The target is a response regulator transcription factor from an Anaerolineae bacterium, possibly a single domain of it.

Target sequence: MSRARRWSEEVEKLWLNLTERERTAAKALANGLENKAIATAMVVNLRTTETHVSKILDKLCVDSRLQAALWVRDHLPESWWR

Starting nanobody, numbered sequentially along the chain: QVQLVESGGGLVQAGDSLRVSCAGSGFTFRFPVMGWFRQAPGKEREFVASIDRDGDTDYADSVRGRFTISRDNAESMMYLQMNSLKPEDTAVYYCAAIRYASRGGGGTIPEAYWGQGTQVTVSS

All structures and outcomes here come from computer prediction, and none has been measured in the laboratory.

The first step is S102L, in the binder's CDR3 loop, where serine only grazes the target's K27. Predicted binding is reduced relative to the starting design, which remains the reference. The variant has no reliable pose, and so faint an original contact does little to explain the loss.

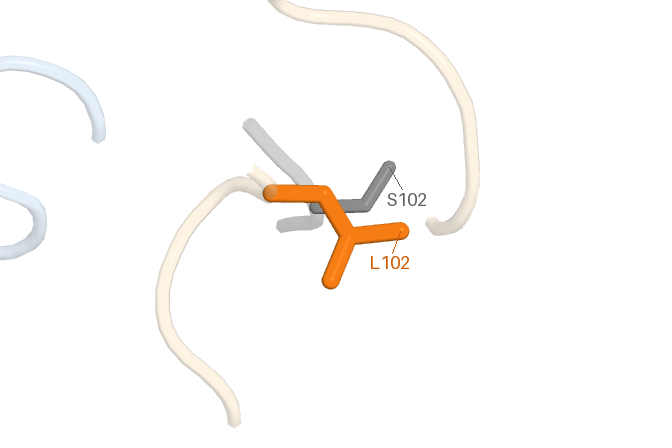
S102L, with no target residue near enough to draw; close-ups show the old side chain in gray, the new one in orange and target residues in blue. Only one of the repeated predictions is pictured each time, with dashes for its possible hydrogen bonds; a bond that most other predictions lack is treated as absent in the text.

G107N adds an amide side chain further along CDR3, where glycine lightly brushes the target's K27 and its tail, S79 to R82. The variant scores below the reference. Its position on the target is uncertain, so the contacts cannot say why asparagine is disfavored.

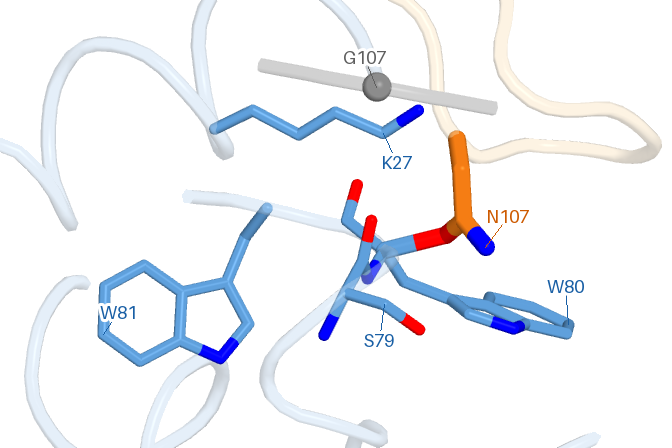
G107N with the target's K27, S79, W80 and W81.

In CDR2, D58T replaces an aspartate that forms a salt bridge with the target's R47 and a hydrogen bond with T48. The change is predicted to diminish binding and is dropped. No dependable pose emerges, but threonine is neutral and branched, and probably cannot reproduce the carboxylate's polar interactions.

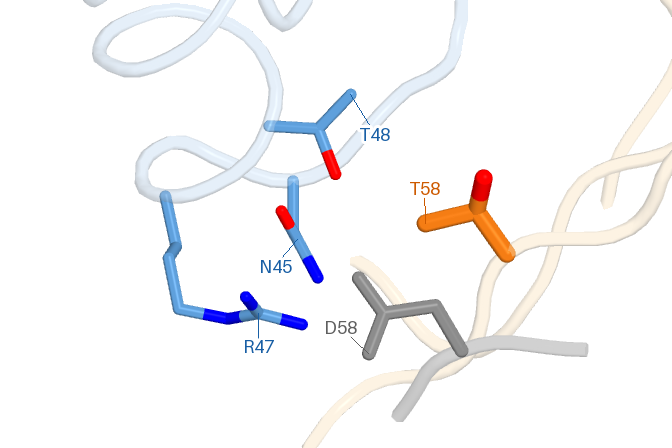
D58T with the target's N45, R47 and T48.

G107Q puts a longer amide in place of the glycine that skims the target's K27 and tail. Predicted binding is reduced, and the model cannot settle on a placement. Neither amide suits this reference, although that does not establish that the position needs glycine.

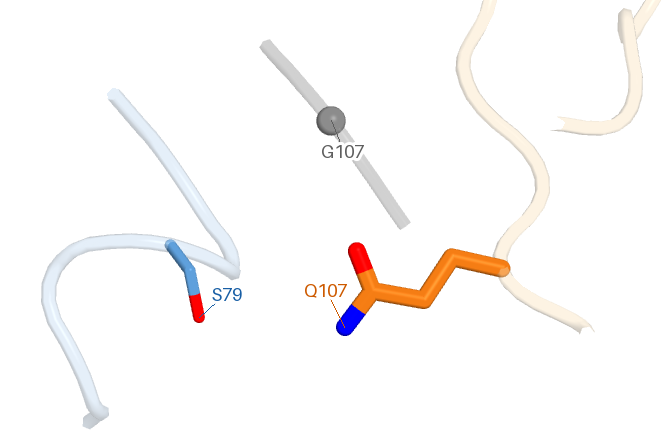
G107Q laid onto the earlier design's pose, with the target's S79.

Next comes A96N, at the base of CDR3, where alanine rests against the target's V43. The modelled interface deteriorates, so alanine stays. There is no trustworthy pose to inspect, but a larger, polar group is plausibly a poor substitute for a methyl tucked against valine.

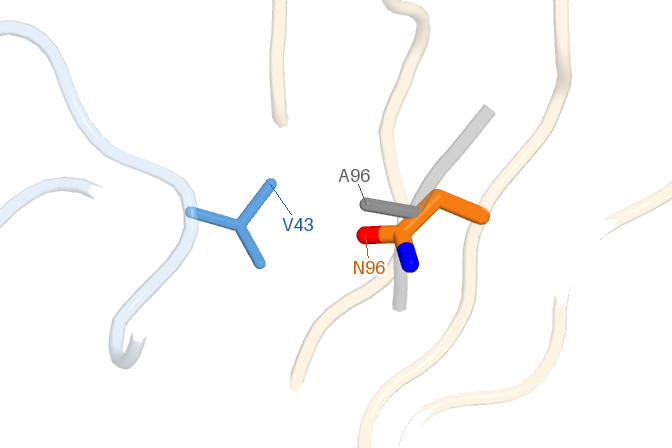
A96N with the target's V43.

G106S alters a CDR3 glycine that makes glancing contact with the target's K27, S79 and W80. Predicted binding is essentially unchanged, and the reference is kept. Serine just reaches S79, while the binder's P110 gains packing against the target's T24. This peripheral position seems to accept a small side chain without benefiting from it.

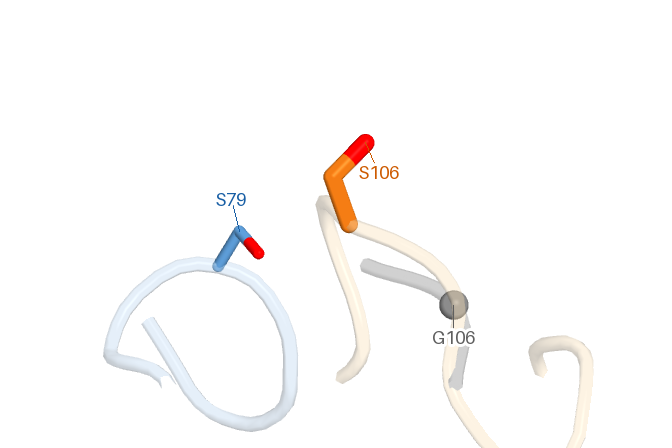
G106S with the target's S79.

D52H exchanges a CDR2 aspartate that is salt-bridged to the target's R21. The design scores below the reference and is set aside. Its pose is unresolved, but histidine carries no negative charge, so the likely cost is leaving that arginine without its partner.

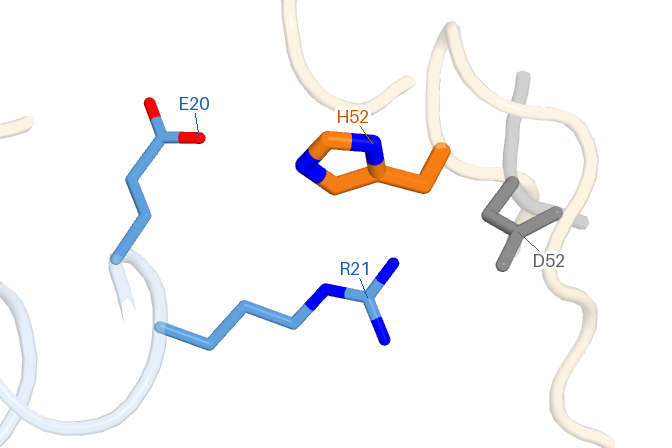
D52H with the target's E20 and R21.

With I98T, the change falls on a CDR3 isoleucine that lies against the target's M42 and V43. The modelled interface improves greatly, and this design becomes the reference. Threonine preserves that packing and adds a hydrogen bond to the backbone of the target's A41. Elsewhere, the binder's P110 now meets the target's T24 and A41, its A112 also meets A41, and its R103 leaves the target's L16. Threonine is branched like isoleucine but smaller and bears a hydroxyl, which may let the loop settle more closely on this patch.

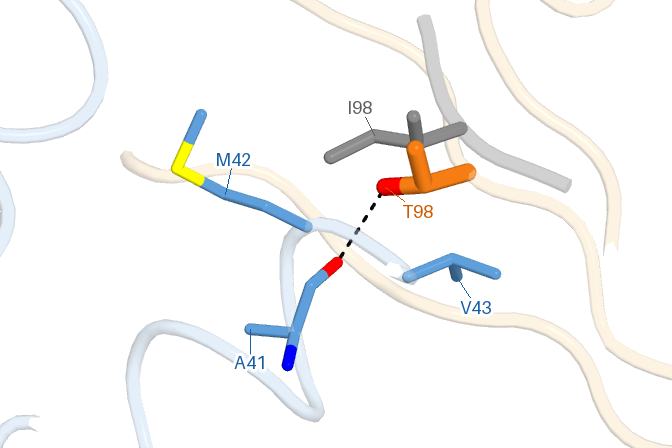
I98T with the target's A41, M42 and V43.

On this new reference, P110S replaces the CDR3 proline that sits against the target's T24, A41 and M42. Predicted binding is reduced, and proline is retained. Serine keeps no consistent contact with the target. The proline ring probably supplies nonpolar surface, and it may also hold the loop in shape by restricting the backbone.

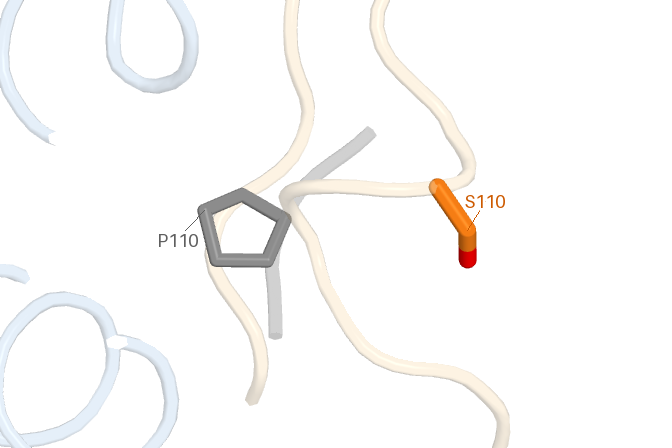
P110S, with the old binder laid onto the new pose and no target residue close enough to draw.

A96Y puts an aromatic ring where the binder's alanine meets the target's V43. The variant scores far below the reference, with no convincing pose. Taken with the asparagine result, this suggests that there is little room beside V43 for anything larger than a methyl group.

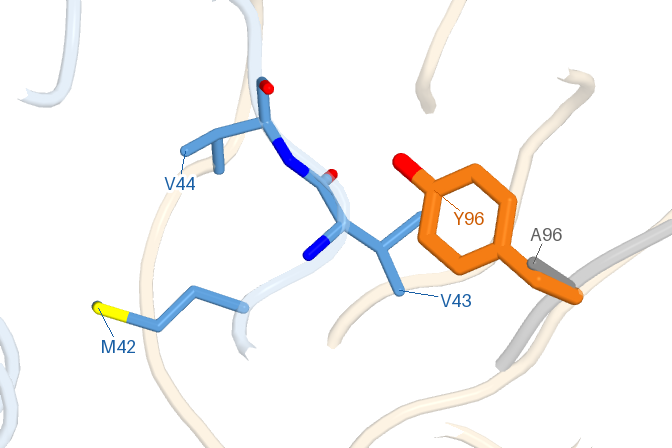
A96Y laid onto the earlier design's pose, with the target's M42, V43 and V44.

G107D introduces a negative charge at the glycine lying loosely against the target's K27 and S79 to R82. Predicted binding is about the same, so the change is not adopted. Aspartate only skims K27 and S79 to W81, forming no salt bridge, and the binder's I109 loses its packing on the target's A28. Nearby positive charge might make an acid more acceptable than an amide. However, the amides were tried before I98T, so the comparison is not a clean one.

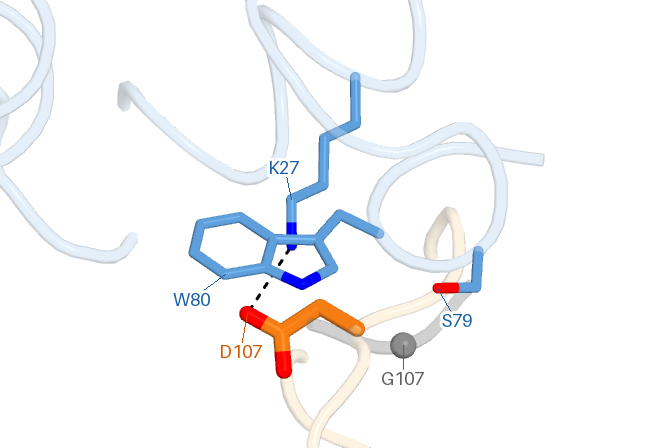
G107D with the target's K27, S79 and W80.

In CDR1, V33D swaps a valine that leans on the target's V43 for an aspartate. The change is predicted to boost binding substantially, and the reference now carries V33D/I98T. The new aspartate forms a salt bridge with the target's R21, while the binder's I109 loses contact with the target's A28. The charge pair apparently outweighs the packing given up, perhaps because other binder residues still cover V43. A position that touches a hydrophobic residue can thus have a charged partner within reach as well.

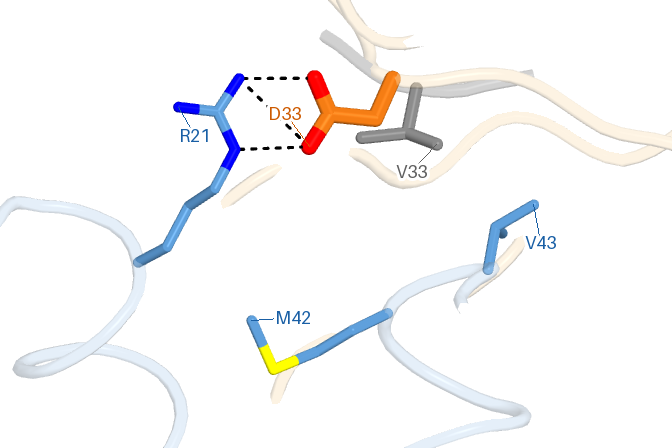
V33D with the target's R21, M42 and V43.

G35L adds a side chain to a CDR1 glycine that lies at the edge of contact with the target's V43. The modelled interface deteriorates sharply, and glycine is kept. No credible pose is found. Leucine may seem a natural partner for valine, but here it probably fills space that the target's loop or the binder's own side chains need.

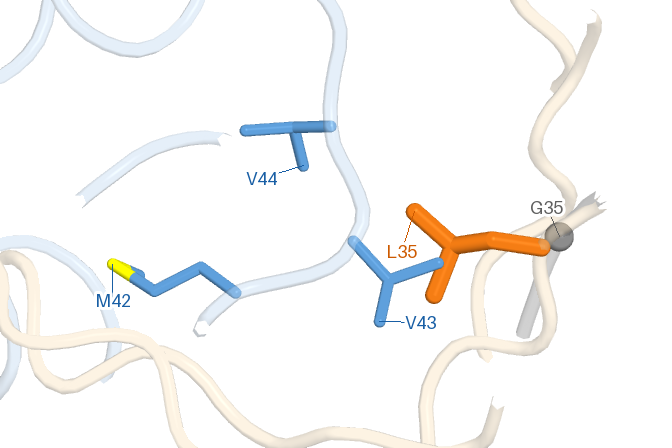
G35L laid onto the earlier design's pose, with the target's M42, V43 and V44.

I109E makes an acid of the CDR3 isoleucine that now packs against the target's N31. Predicted binding is greatly reduced, so the reference stands. Glutamate gives up N31 and only brushes the target's T24. It likely loses the fit of a branched, nonpolar side chain and finds no salt bridge in return.

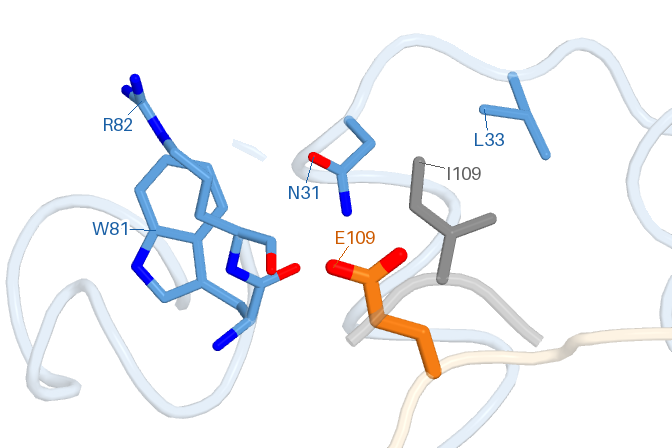
I109E with the target's N31, L33, W81 and R82.

A96L offers the target's V43 a larger aliphatic neighbor in place of alanine. This design scores far below the reference and is not kept. Leucine does pack against V43, but the binder's framework F37 loses its own contact with that residue, while the binder's D58 gains a hydrogen bond to the target's T48. Leucine may be wedging the surfaces apart. Since polar, aromatic and aliphatic replacements all fare worse in the predictions, size is the likeliest constraint.

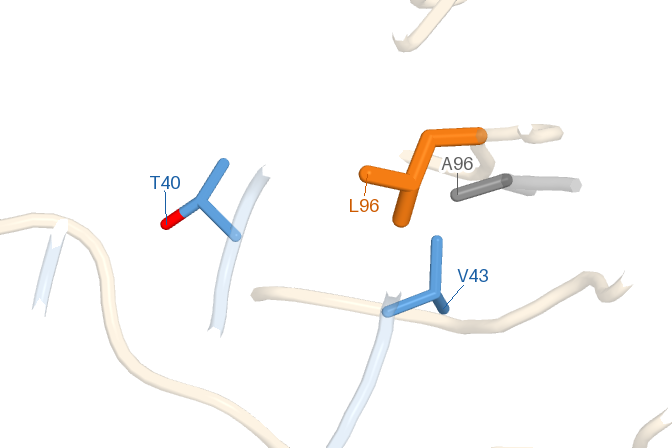
A96L with the target's T40 and V43.

D58A trims the CDR2 aspartate, which in the current reference hydrogen-bonds to the target's N45. The change is predicted to diminish binding severely, and aspartate stays. Alanine remains only faintly in touch with N45 and has no side-chain group that can accept a hydrogen bond. Together with D58T, this suggests that the carboxylate matters even though its modelled partner differs between references.

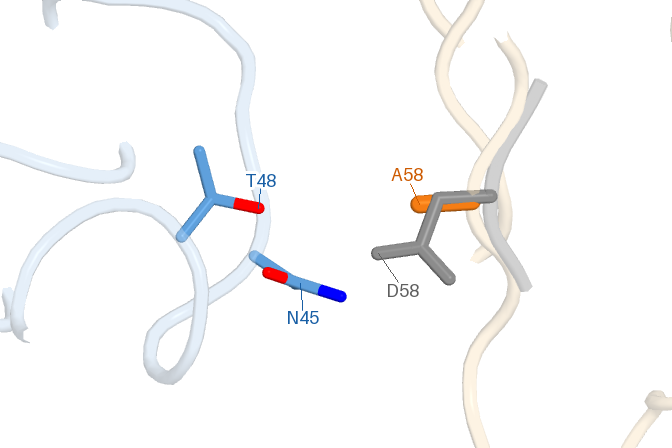
D58A with the target's N45 and T48.

Y100P replaces a CDR3 tyrosine that by now packs only against the target's E20, having also touched R21, T24 and M42 in the starting design. Predicted binding is unchanged overall, and the reference keeps tyrosine. Proline makes no lasting contact with the target, which suggests that the aromatic ring contributes little in this pose.

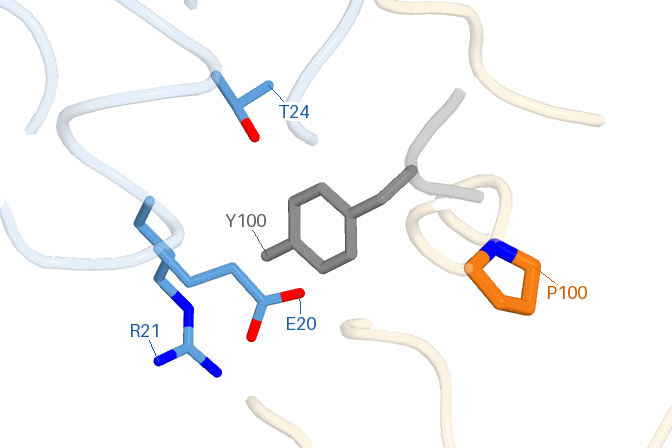
Y100P with the target's E20, R21 and T24.

The best design overall is V33D/I98T. Its predicted binding is far better than that of the start, though the modelled interface is only moderately confident.

Final sequence: QVQLVESGGGLVQAGDSLRVSCAGSGFTFRFPDMGWFRQAPGKEREFVASIDRDGDTDYADSVRGRFTISRDNAESMMYLQMNSLKPEDTAVYYCAATRYASRGGGGTIPEAYWGQGTQVTVSS

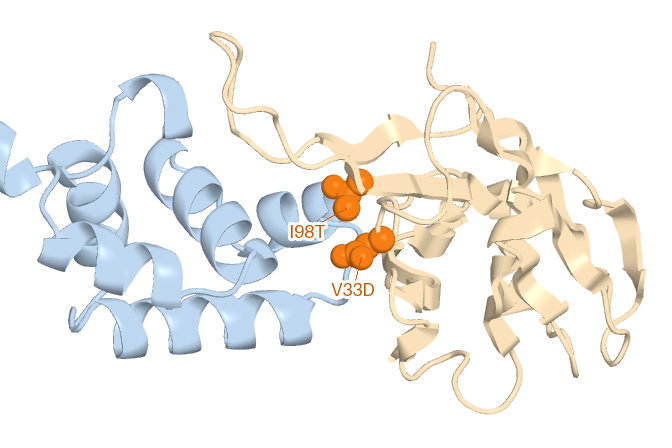
The final complex, with the target in pale blue, the binder in pale orange and the side chains that differ from the start as orange spheres.

The predictions favor a binder that fits closely around the target's T40 to V44 using modest side chains. That means alanine at binder position 96, glycine at 35 and threonine at 98. T98 packs on the target's M42 and V43, although its backbone hydrogen bond is not evident in the final model. P110 supplies compact nonpolar packing against the target's T24, A28, A41 and M42, and position 109 prefers isoleucine to an acid beside the target's N31.

Around this center, the predictions favor acids with specific partners: the binder's D33 for the target's R21, and D58 for the target's N45. The binder's D52 is also preferred to histidine, though its salt bridge appears in the starting model and not the final one. The framework contributes too, with F37, F47 and W114 covering parts of the target's T40 to N45 and E44 pairing with the target's K36, but no step tests these residues.

What the predictions disfavor is bulk near the target's V43, removal of the binder's acids at 52 and 58, and polar replacements at 109 or 110. Leucine at 102 and amides at 107 also fare poorly on the starting design, for unclear reasons. Binder positions 100, 106 and 107 each tolerate a substitution, but none shows a predicted gain.